# Minibinder variants against a bacterial PBP domain-containing protein

The target was a bacterial PBP domain-containing protein.

Target sequence: MNKTTFYLTVGLMLSLTFLYSCGKRKAKDGRTDTPTSGTIKFASDESFSPIIEEEIQTYQYRFPHTHLLPIYTDDNTGMQLLLDQKVNLFFTSHVLKKGEDALLRTKGPIPSVFPIAYDGVAFIVNRSNVDTCITVNDIKRLLKGEVTRWEQIFSKSDKGDIEVVFDNKASATLHYVVDSILEGKNIKSNNIVAAKNSKAVIDYVDKTPNAIGVIGSNWLNDRRDTTNTTFKKNIKVMSISSATIASPSNSWQPYQAYLLDGRYPFVRTIYAIVADPHKALPWAFANFITGPVGQMIIFKAGLLPYRGEINIREVKVKTK

Starting binder sequence: MSEERRRRIKRFRELMKVFQELVRERYKGEVNKEWRKRASKLADEMVKLFKRAGRQLEEEEKRE

Predicted complex (target, then binder):
């Protein structure tokens, strides 16, 4: 008996236990969902939508009476939905602040924070750009507006003004940049574009020779490559160096193996925050993502699983 | 089907075992000098092996 069979058996047994604990006709707050049935809405920062969609599809295939309806939005709006108890599950890249935790606890449900994955915050440039190795320091300088033209970083560049492109003003990606890359300082580039969402960042960079886009690595993997060693070809993914001078030998792209060993410096944790008075579908879905099947989905998406319980048998989550 | 294919699958499984061990150890907070050495070696082997597989896929795509 292999580990895959054991984990599937345990997961099924846990789901049955939750079913037996749910009373019908007792859902006074209008909740009728169980771990394996019913409909919920939940929030997620839009930047995680590729991986969240795969988890949804797999969960609903395994439990066909479940309907998991994501509200993809910005990080501020998603948090507010959780605090207002309009949703009981929120995917984000930060933990609860003291005030947020206190508010939830005084209003009802005790929140649980499940780390589910690590991803890389990547920097992408136009295919015509030949300068693809850059230091952490120069990334900070361009985000702070201390340099405004590409030749100030790459003396032979012909790209001119730096145009920084991010998804939106309140995204988990922007919050990571401010909090972790800039250590709390604001982005001050004179030429900033909010493209709306992560897909639009890719599209904008594809069309704009002088752009540098900021995006989660789960948007970048070529879905046809099961080895997670190729990225989309309509843009270039920058290699980041923690050294004083960047070269091909000391610069790294956000491959999952480099997220693991720390060579890629811009690593973000993805969390599922559950604030639910019931141990029903929001809790069961978050728990599933941390289990062997959910973690294999994360691995195949080119992200770093948070837990080491991975289904090593080939499972086609998405074909062709 | 071929011995080469079987060898690649076997090596993939070997790398995945080490990957799982390293991820579990990281989760438990057991990151030390030995862990970092093993993680770096694994990362080199994974990227090297998987880049070779990715180039093969690209060549097959160009042939249509």
């Amino acid at each position: 008996m292999n580990k895959t069979t054991f984990y599937l058996t345990v997961g099924l047994m846990l789901s049955l236990t939750f079913l037996y604990s749910c009373g019908k006709r007792k859902a006074k707050d209008g909740r009728t969902d169980t771990p394996t049935s019913g409909t919920i809405k939940f929030a997620s920062d839009e930047s995680f939508s590729p991986i969240i969609e795969e988890e949804i599809q797999t969960y609903q295939y395994r439990f066909p009476h479940t309907h998991l309806l994501p509200i993809y939005t910005d990080d501020n709006t998603g948090m507010q939905l959780l605090l207002d108890q309009k949703v009981n599950l929120f995917f984000t890249s930060h933990v609860l602040k003291k005030g947020e935790d206190a508010l939830l606890r005084t209003k009802g449900p005790i929140p649980s924070v499940f780390p589910i994955a690590y991803d890389g915050v990547a920097f992408i440039v136009n295919r015509s750009n030949v300068d693809t190795c850059i230091t952490v320091n120069d990334i900070k300088r361009l985000l702070k507006g201390e340099v405004t033209r590409w030749e100030q970083i790459f003396s032979k560049s012909d790209k001119g003004d730096i145009e920084v492109v991010f998804d939106n003003k309140a995204s988990a990606t922007l919050h990571y940049v401010v909090d972790s890359i800039l250590e709390g300082k604001n982005i001050k580039s004179n030429n900033i574009v909010a493209a709306k969402n992560s897909k639009a960042v890719i599209d904008y960079v594809d069309k704009t020779p002088n752009a540098i886009g900021v995006i989660g690595s789960n948007w970048l993997n070529d879905r046809r490559d099961t080895t997670n060693t190729t990225f989309k070809k309509n843009i270039k993914v920058m290699s980041i160096s923690s050294a004083t001078i960047a070269s091909p030998s000391n610069s790294w792209q956000p491959y999952q193996a480099y997220l693991l060993d720390g060579r890629y410096p811009f690593v973000r944790t993805i969390y599922a925050i559950v604030a639910d008075p019931h141990k029903a579908l929001p809790w069961a879905f978050a728990n599933f993502i941390t289990g062997p099947v959910g973690q294999m989905i994360i691995f195949k998406a080119g992200l770093l699983p948070y837990r080491g319980e991975i289904n090593i048998r080939e499972v086609k989550v998405k074909t062709k | 089907m071929s011995e080469e294919r079987r060898r690649r699958i076997k090596r993939f499984r070997e790398l995945m075992k080490v990957f799982q061990e390293l991820v579990r150890e990281r989760y438990k907070g057991e990151v030390n000098k030995e862990w970092r050495k093993r993680a770096s070696k694994l990362a080199d082997e994974m990227v090297k092996l998987f880049k070779r597989a990715g180039r093969q896929l690209e060549e097959e795509e160009k042939r249509e």

All structures and effects on binding were computational predictions, not measurements.

## 1. Ser40 to His and Val47 to Phe

The first mutant changed two residues in binder helix 2. Ser40 had made a backbone hydrogen bond to target Arg263, and Val47 had rested against target Tyr258. Predicted affinity was far lower than for the starting design, which remained the reference.

Both contacts survived, and His40 added a hydrogen bond to target Asp261. However, the binder shifted, and its Phe50 lost contacts with target Thr227 and Thr229. The added bulk may have displaced the helix, though neither mutation was tested alone.

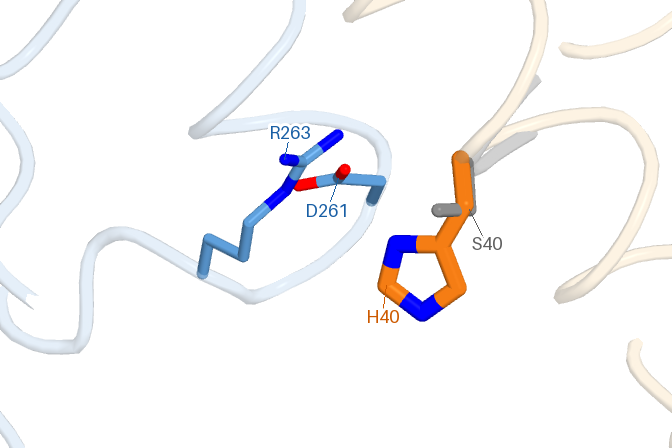
Ser40 to His near target Asp261 and Arg263, with the old side chain gray, the new one orange and target residues blue. Throughout, dashed lines are the polar contacts of just the one model drawn; a bond that most other predictions lack is treated as absent in the text.

## 2. Val23 to Glu

Val23, in binder helix 1, had lain against target Arg307 and Gly308. With Glu there, the predicted effect was strongly negative.

The binder could not be placed reliably on the target. Despite the nearby arginine, burying a carboxylate against this loop was probably costly.

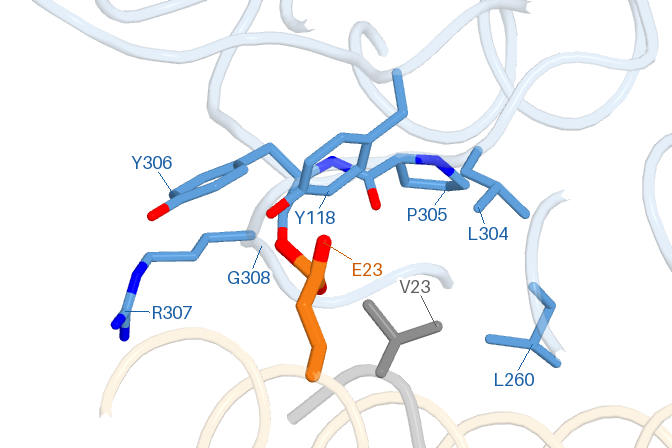
Val23 to Glu beside target Tyr118, Leu260 and the loop from Leu304 to Gly308.

## 3. Trp35 to Phe and Ala39 to His

In binder helix 2, Trp35 had contacted target Leu260 and Ala39 had sat against target Asp261. The double mutant had much lower predicted affinity.

Its bound arrangement was too uncertain to interpret. A smaller ring might have covered Leu260 less well, or His might have crowded Asp261, but the effects could not be separated.

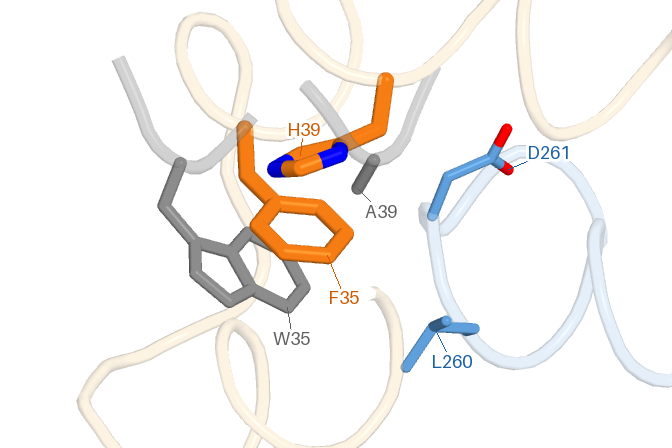
Trp35 to Phe and Ala39 to His, with target Leu260 and Asp261.

## 4. Phe50 to Leu

Phe50, in the binder loop after helix 2, had touched target Thr227 and Thr229 and made backbone hydrogen bonds to both. The predicted effect of Leu was positive, and this mutant became the reference.

Leu50 retained only the packing against Thr229, and binder Lys51 lost its contact with that threonine. These losses did not explain the gain, although a smaller hydrophobic side chain may have been easier for the loop to accommodate.

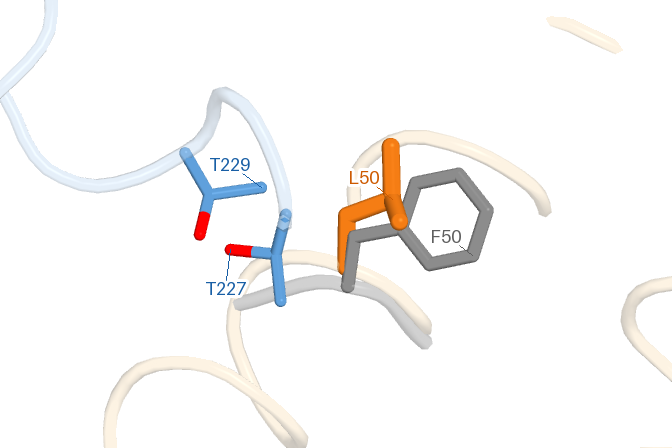
Phe50 to Leu next to target Thr227 and Thr229.

## 5. Phe19 to Tyr

Phe19, in binder helix 1, had nestled among target Leu260, Phe299, Leu304 and Pro305. Changing it to Tyr lowered predicted affinity sharply.

Tyr19 kept the first three contacts but lost Pro305, and binder Val23 parted from target Arg307. The extra hydroxyl probably fitted poorly in this nonpolar patch, where it would shed water without gaining a hydrogen bond.

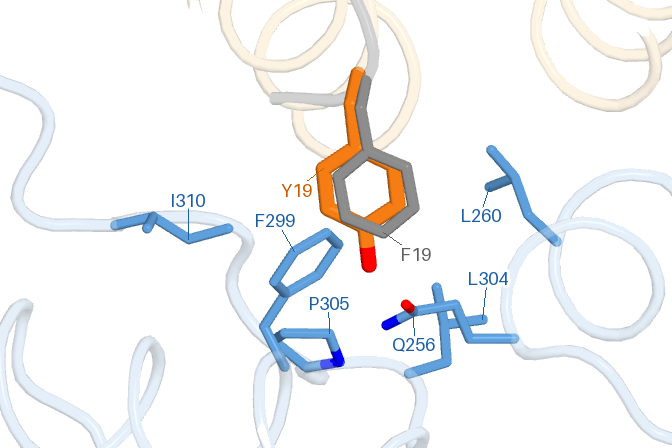
Phe19 to Tyr among target Leu260, Phe299, Leu304 and Pro305.

## 6. Leu42 to Pro

Leu42, in binder helix 2, had only grazed target Leu260. Pro at this position had a negative predicted effect.

Pro42 made no consistent target contact. Elsewhere, binder Arg26 gained a hydrogen bond to the target's Leu260 backbone, binder Trp35 replaced Ala39 against target Asp261, and binder Ala43 lost target Tyr258. Proline lacks the amide hydrogen that a helix relies on, so these changes may have reflected a distorted helix.

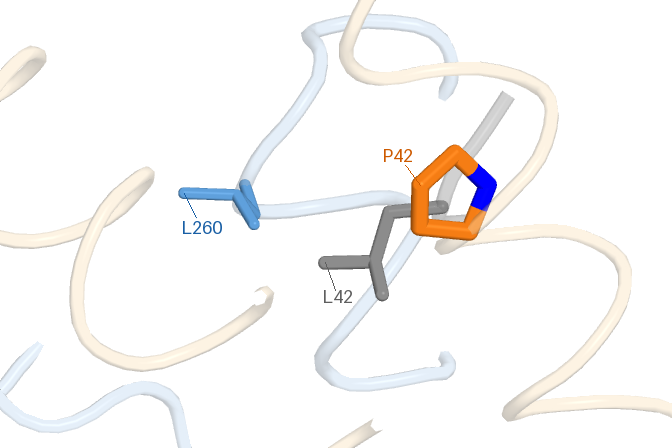
Leu42 to Pro near target Leu260.

## 7. Lys51 to Tyr and Glu61 to Asp

The binder's loop residue Lys51 had leaned on target Tyr255, while Glu61 in helix 3 had formed a salt bridge with target Arg224. Predicted affinity was lower with the two mutations.

Asp61 kept the salt bridge, whereas Tyr51 left Tyr255 and merely brushed target Thr229. That lost packing was a plausible cause, but the shorter acid could also have contributed.

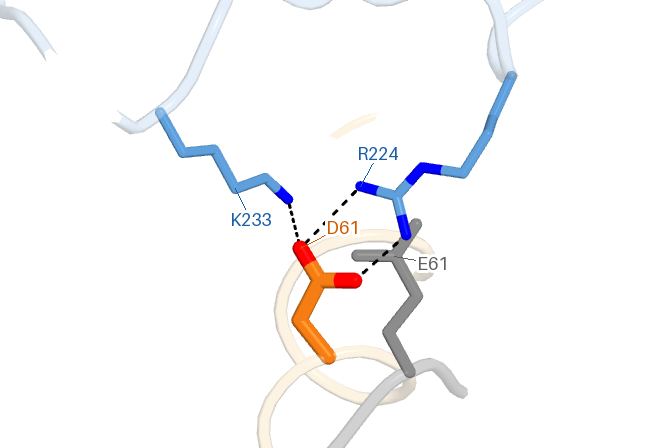
Glu61 to Asp near target Arg224 and Lys233, with the old binder laid onto the new pose.

## 8. Leu57 to Asn

Leu57, in binder helix 3, had rested on target Asp225. Asn left predicted affinity about the same and was not carried forward.

Asn57 made only glancing contact with target Asp225 and Thr227, suggesting that the leucine's packing had contributed little.

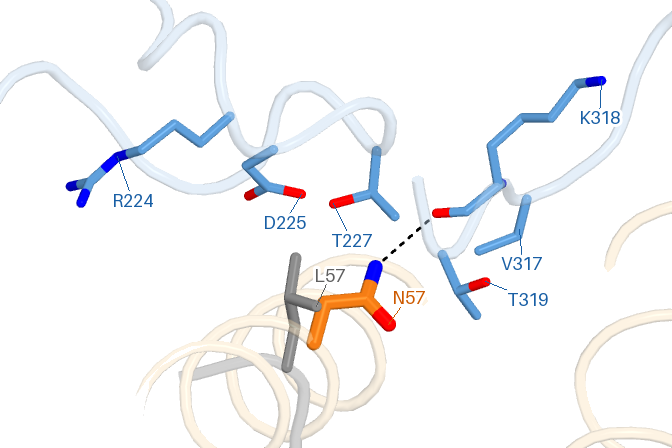
Leu57 to Asn near target Arg224, Asp225 and Thr227.

## 9. Val47 to Tyr and Leu50 to Thr

In the reference, Val47 of binder helix 2 had contacted target Tyr255 and Tyr258, and Leu50 in the following loop had contacted target Thr229. The pair's predicted effect was strongly negative.

Tyr47 only skimmed the two tyrosines, and Thr50 scarcely reached Tyr255. Binder Lys51 and Leu57 also lost their packing. As in mutant 1, an aromatic ring at position 47 may have been too large, but both mutants carried a second mutation.

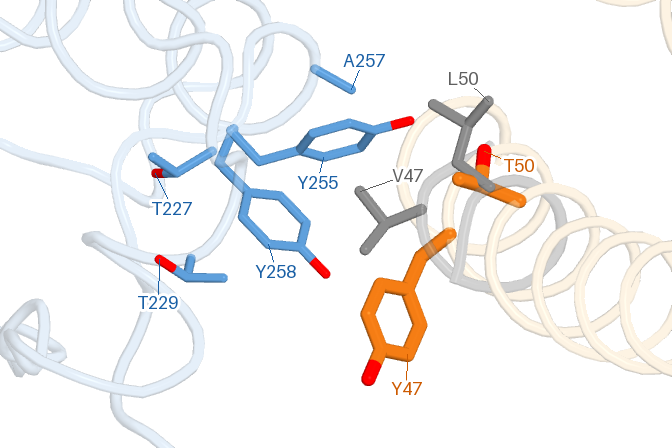
Val47 to Tyr and Leu50 to Thr, with target Thr229, Tyr255 and Tyr258.

## 10. Asp44 to Glu

Asp44, in binder helix 2, had formed a salt bridge with target Arg263. Lengthening it to Glu gave far lower predicted affinity.

The bridge persisted, but binder Val23, Lys51 and Leu57 lost contact with target Arg307, Tyr255 and Asp225, respectively. Accommodating an extra methylene in the ion pair may have pushed other parts of the binder out of alignment.

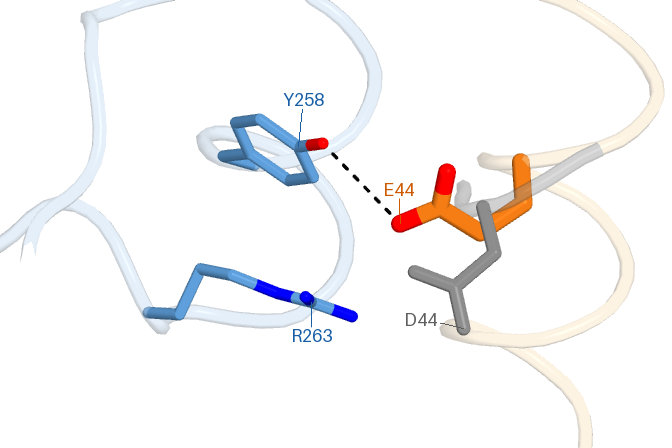
Asp44 to Glu beside target Tyr258 and Arg263.

## 11. Lys17 to Arg and Phe19 to Val

In binder helix 1, Lys17 had made no lasting target contact, while Phe19 had covered target Leu260, Phe299, Leu304 and Pro305. Predicted affinity fell far below that of the reference.

Arg17 likewise found no steady partner. Val19 reached only Phe299, and binder Leu57 lost target Asp225. An underfilled hydrophobic patch seemed the likelier cause, although Val19 was not tested alone.

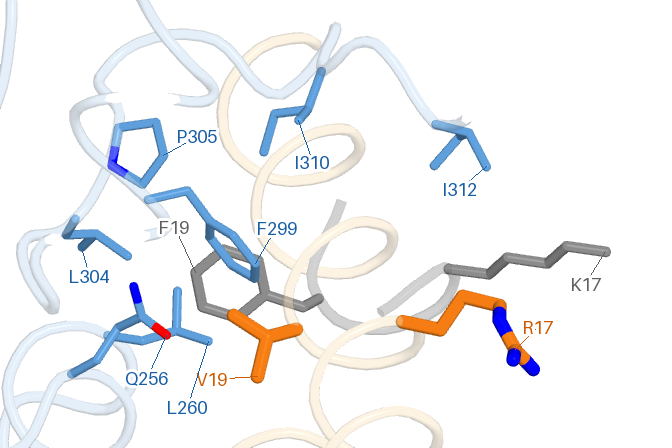
Phe19 to Val and Lys17 to Arg, with target Leu260, Phe299, Leu304 and Pro305.

## 12. Ala43 to Glu and Asp44 to Trp

Ala43, in binder helix 2, had fitted against target Ala257, Tyr258 and Asp261, and its neighbour Asp44 had paired with target Arg263. Together the mutations had a large negative predicted effect.

No dependable binding geometry emerged. Glu43 would have put an acid in a tight space beside Asp261, and Trp44 could not form the salt bridge. Either might have been enough.

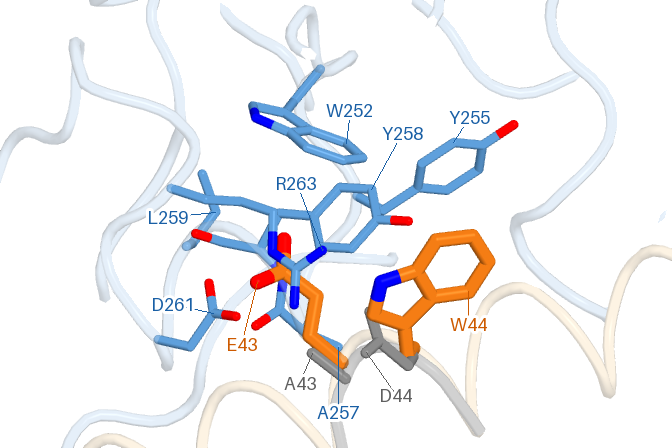
Ala43 to Glu and Asp44 to Trp, laid onto the earlier design's pose near target Ala257, Tyr258, Asp261 and Arg263.

## 13. Phe19 to Gly and Val23 to Gly

Binder Phe19 had occupied the patch around target Leu260 and Phe299, and Val23, one turn along helix 1, had met target Arg307 and Gly308. With both changed to Gly, predicted affinity was much lower.

The binder's placement became uncertain. Removing both side chains probably stripped away central hydrophobic packing, and glycine's flexibility may also have weakened the helix.

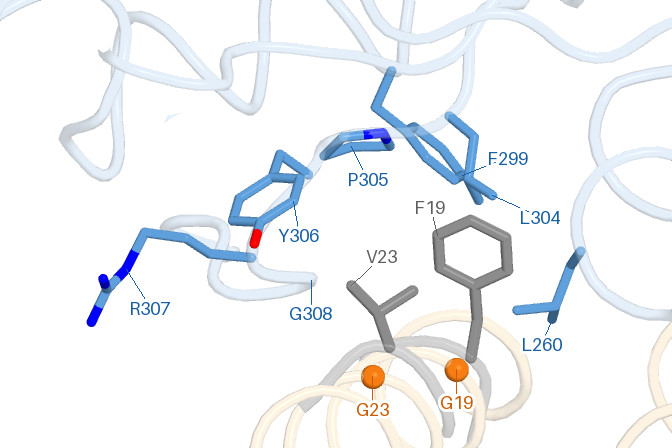
Phe19 to Gly and Val23 to Gly, with target Leu260, Phe299 and the loop from Leu304 to Gly308.

## 14. Gln20 to Phe

Gln20, in binder helix 1, had touched target Gly308 and hydrogen-bonded to the backbone of Gly308 and Ile310. Predicted affinity was higher with Phe, which joined Leu50 in the reference.

Phe20 lay against target Met296, Phe299, Pro305, Gly308 and Ile310, while binder Val23 lost target Arg307. Extending the hydrophobic contact beside binder Phe19 apparently outweighed the lost hydrogen bonds.

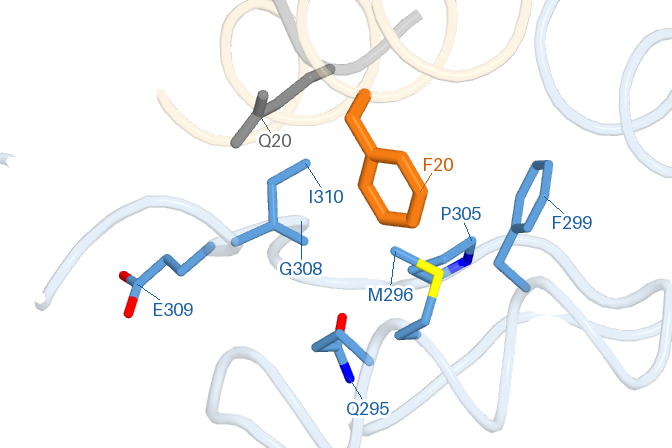
Gln20 to Phe among target Met296, Phe299, Pro305, Gly308 and Ile310.

## 15. Met46 to Ser

Met46, in binder helix 2, had contacted target Gln256, Ala257 and Phe299. The predicted effect of Ser was roughly neutral, and the reference kept Met.

Ser46 retained just a faint contact with Ala257. The methionine may have been dispensable because binder Phe19 and Phe20 already covered Phe299.

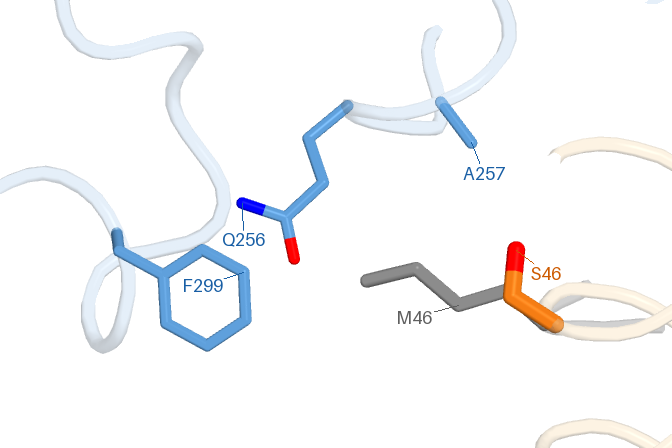
Met46 to Ser near target Gln256, Ala257 and Phe299.

## 16. Lys51 to Pro and Ala53 to Gly

In the binder loop before helix 3, Lys51 had rested on target Tyr255 and Ala53 had lightly touched target Asp225 and Thr230. The predicted effect was positive, and both mutations entered the reference.

Pro51 stayed on Tyr255, and Gly53 grazed target Gln256. Binder Ala43 gained contact with target Asp261, and binder Arg52 hydrogen-bonded to target Asn221 while approaching the like-charged Lys232. Binder Met46 and Leu50 lost some packing. A rigid proline and a flexible glycine may have favored a better turn, but neither could be credited alone.

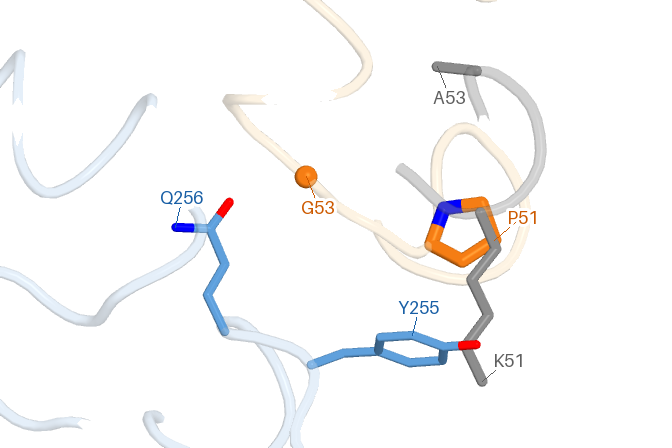
Lys51 to Pro and Ala53 to Gly near target Tyr255 and Gln256, with the old binder laid onto the new pose.

## 17. Arg26 to Val and Gly53 to Asn

Arg26, in binder helix 1, had lain against target Tyr118, and the loop residue Gly53 had just reached target Gln256. This mutant's predicted affinity was far lower.

Val26 had no stable target contact, Asn53 met target Gly302, and binder Arg55 lost its packing against target Lys300. Valine's shorter reach, an altered loop or both could have been responsible.

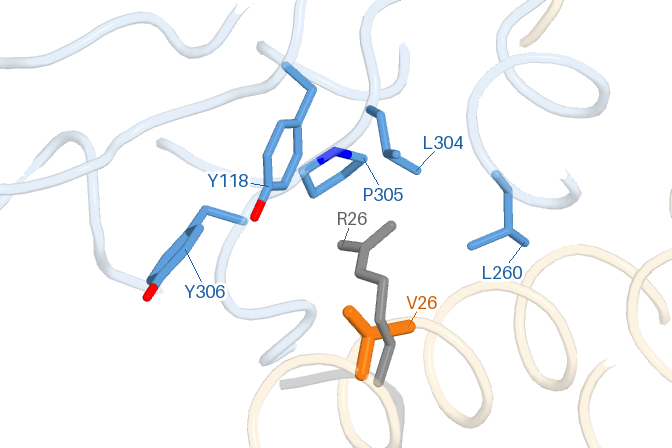
Arg26 to Val near target Tyr118, Leu260 and Tyr306.

## The final design and what the target favored

The best design was mutant 16, which carried Gln20 to Phe, Phe50 to Leu, Lys51 to Pro and Ala53 to Gly. Its predicted affinity was far higher than that of the start, and its interface was modelled with confidence.

Final binder sequence: MSEERRRRIKRFRELMKVFFELVRERYKGEVNKEWRKRASKLADEMVKLLPRGGRQLEEEEKRE

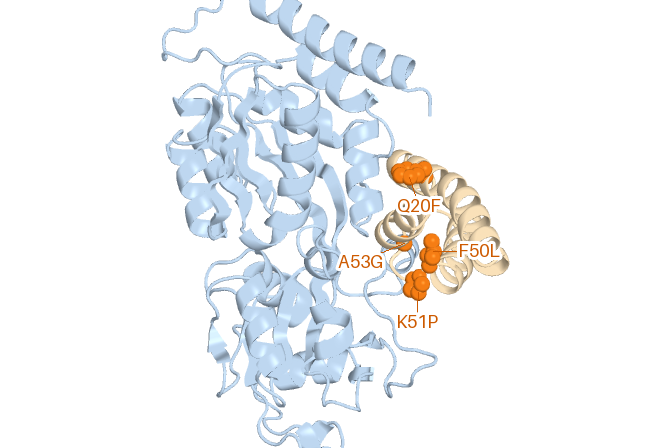
The final complex, with the target pale blue, the binder pale orange and side chains that differ from the start as orange spheres.

The predictions favored Phe at binder positions 19 and 20, covering the nonpolar surface formed by target Leu260, Met296, Phe299, Leu304 and Pro305. They also preferred Val to Glu at position 23, and Asp to Glu at position 44 for the salt bridge with target Arg263. Paired mutations gave weaker support for keeping binder Arg26 against target Tyr118, Trp35 against target Leu260, and compact side chains at 39, 40, 43 and 47 along the target's stretch from Tyr255 to Arg263. In the binder loop, Leu50 and the combination of Pro51 and Gly53 were favored, while positions 46 and 57 tolerated small polar replacements.

The predictions argued against adding a hydroxyl or removing the ring at position 19, placing an acid at 23, putting proline within helix 2, and adding bulk to that helix's closely fitted face.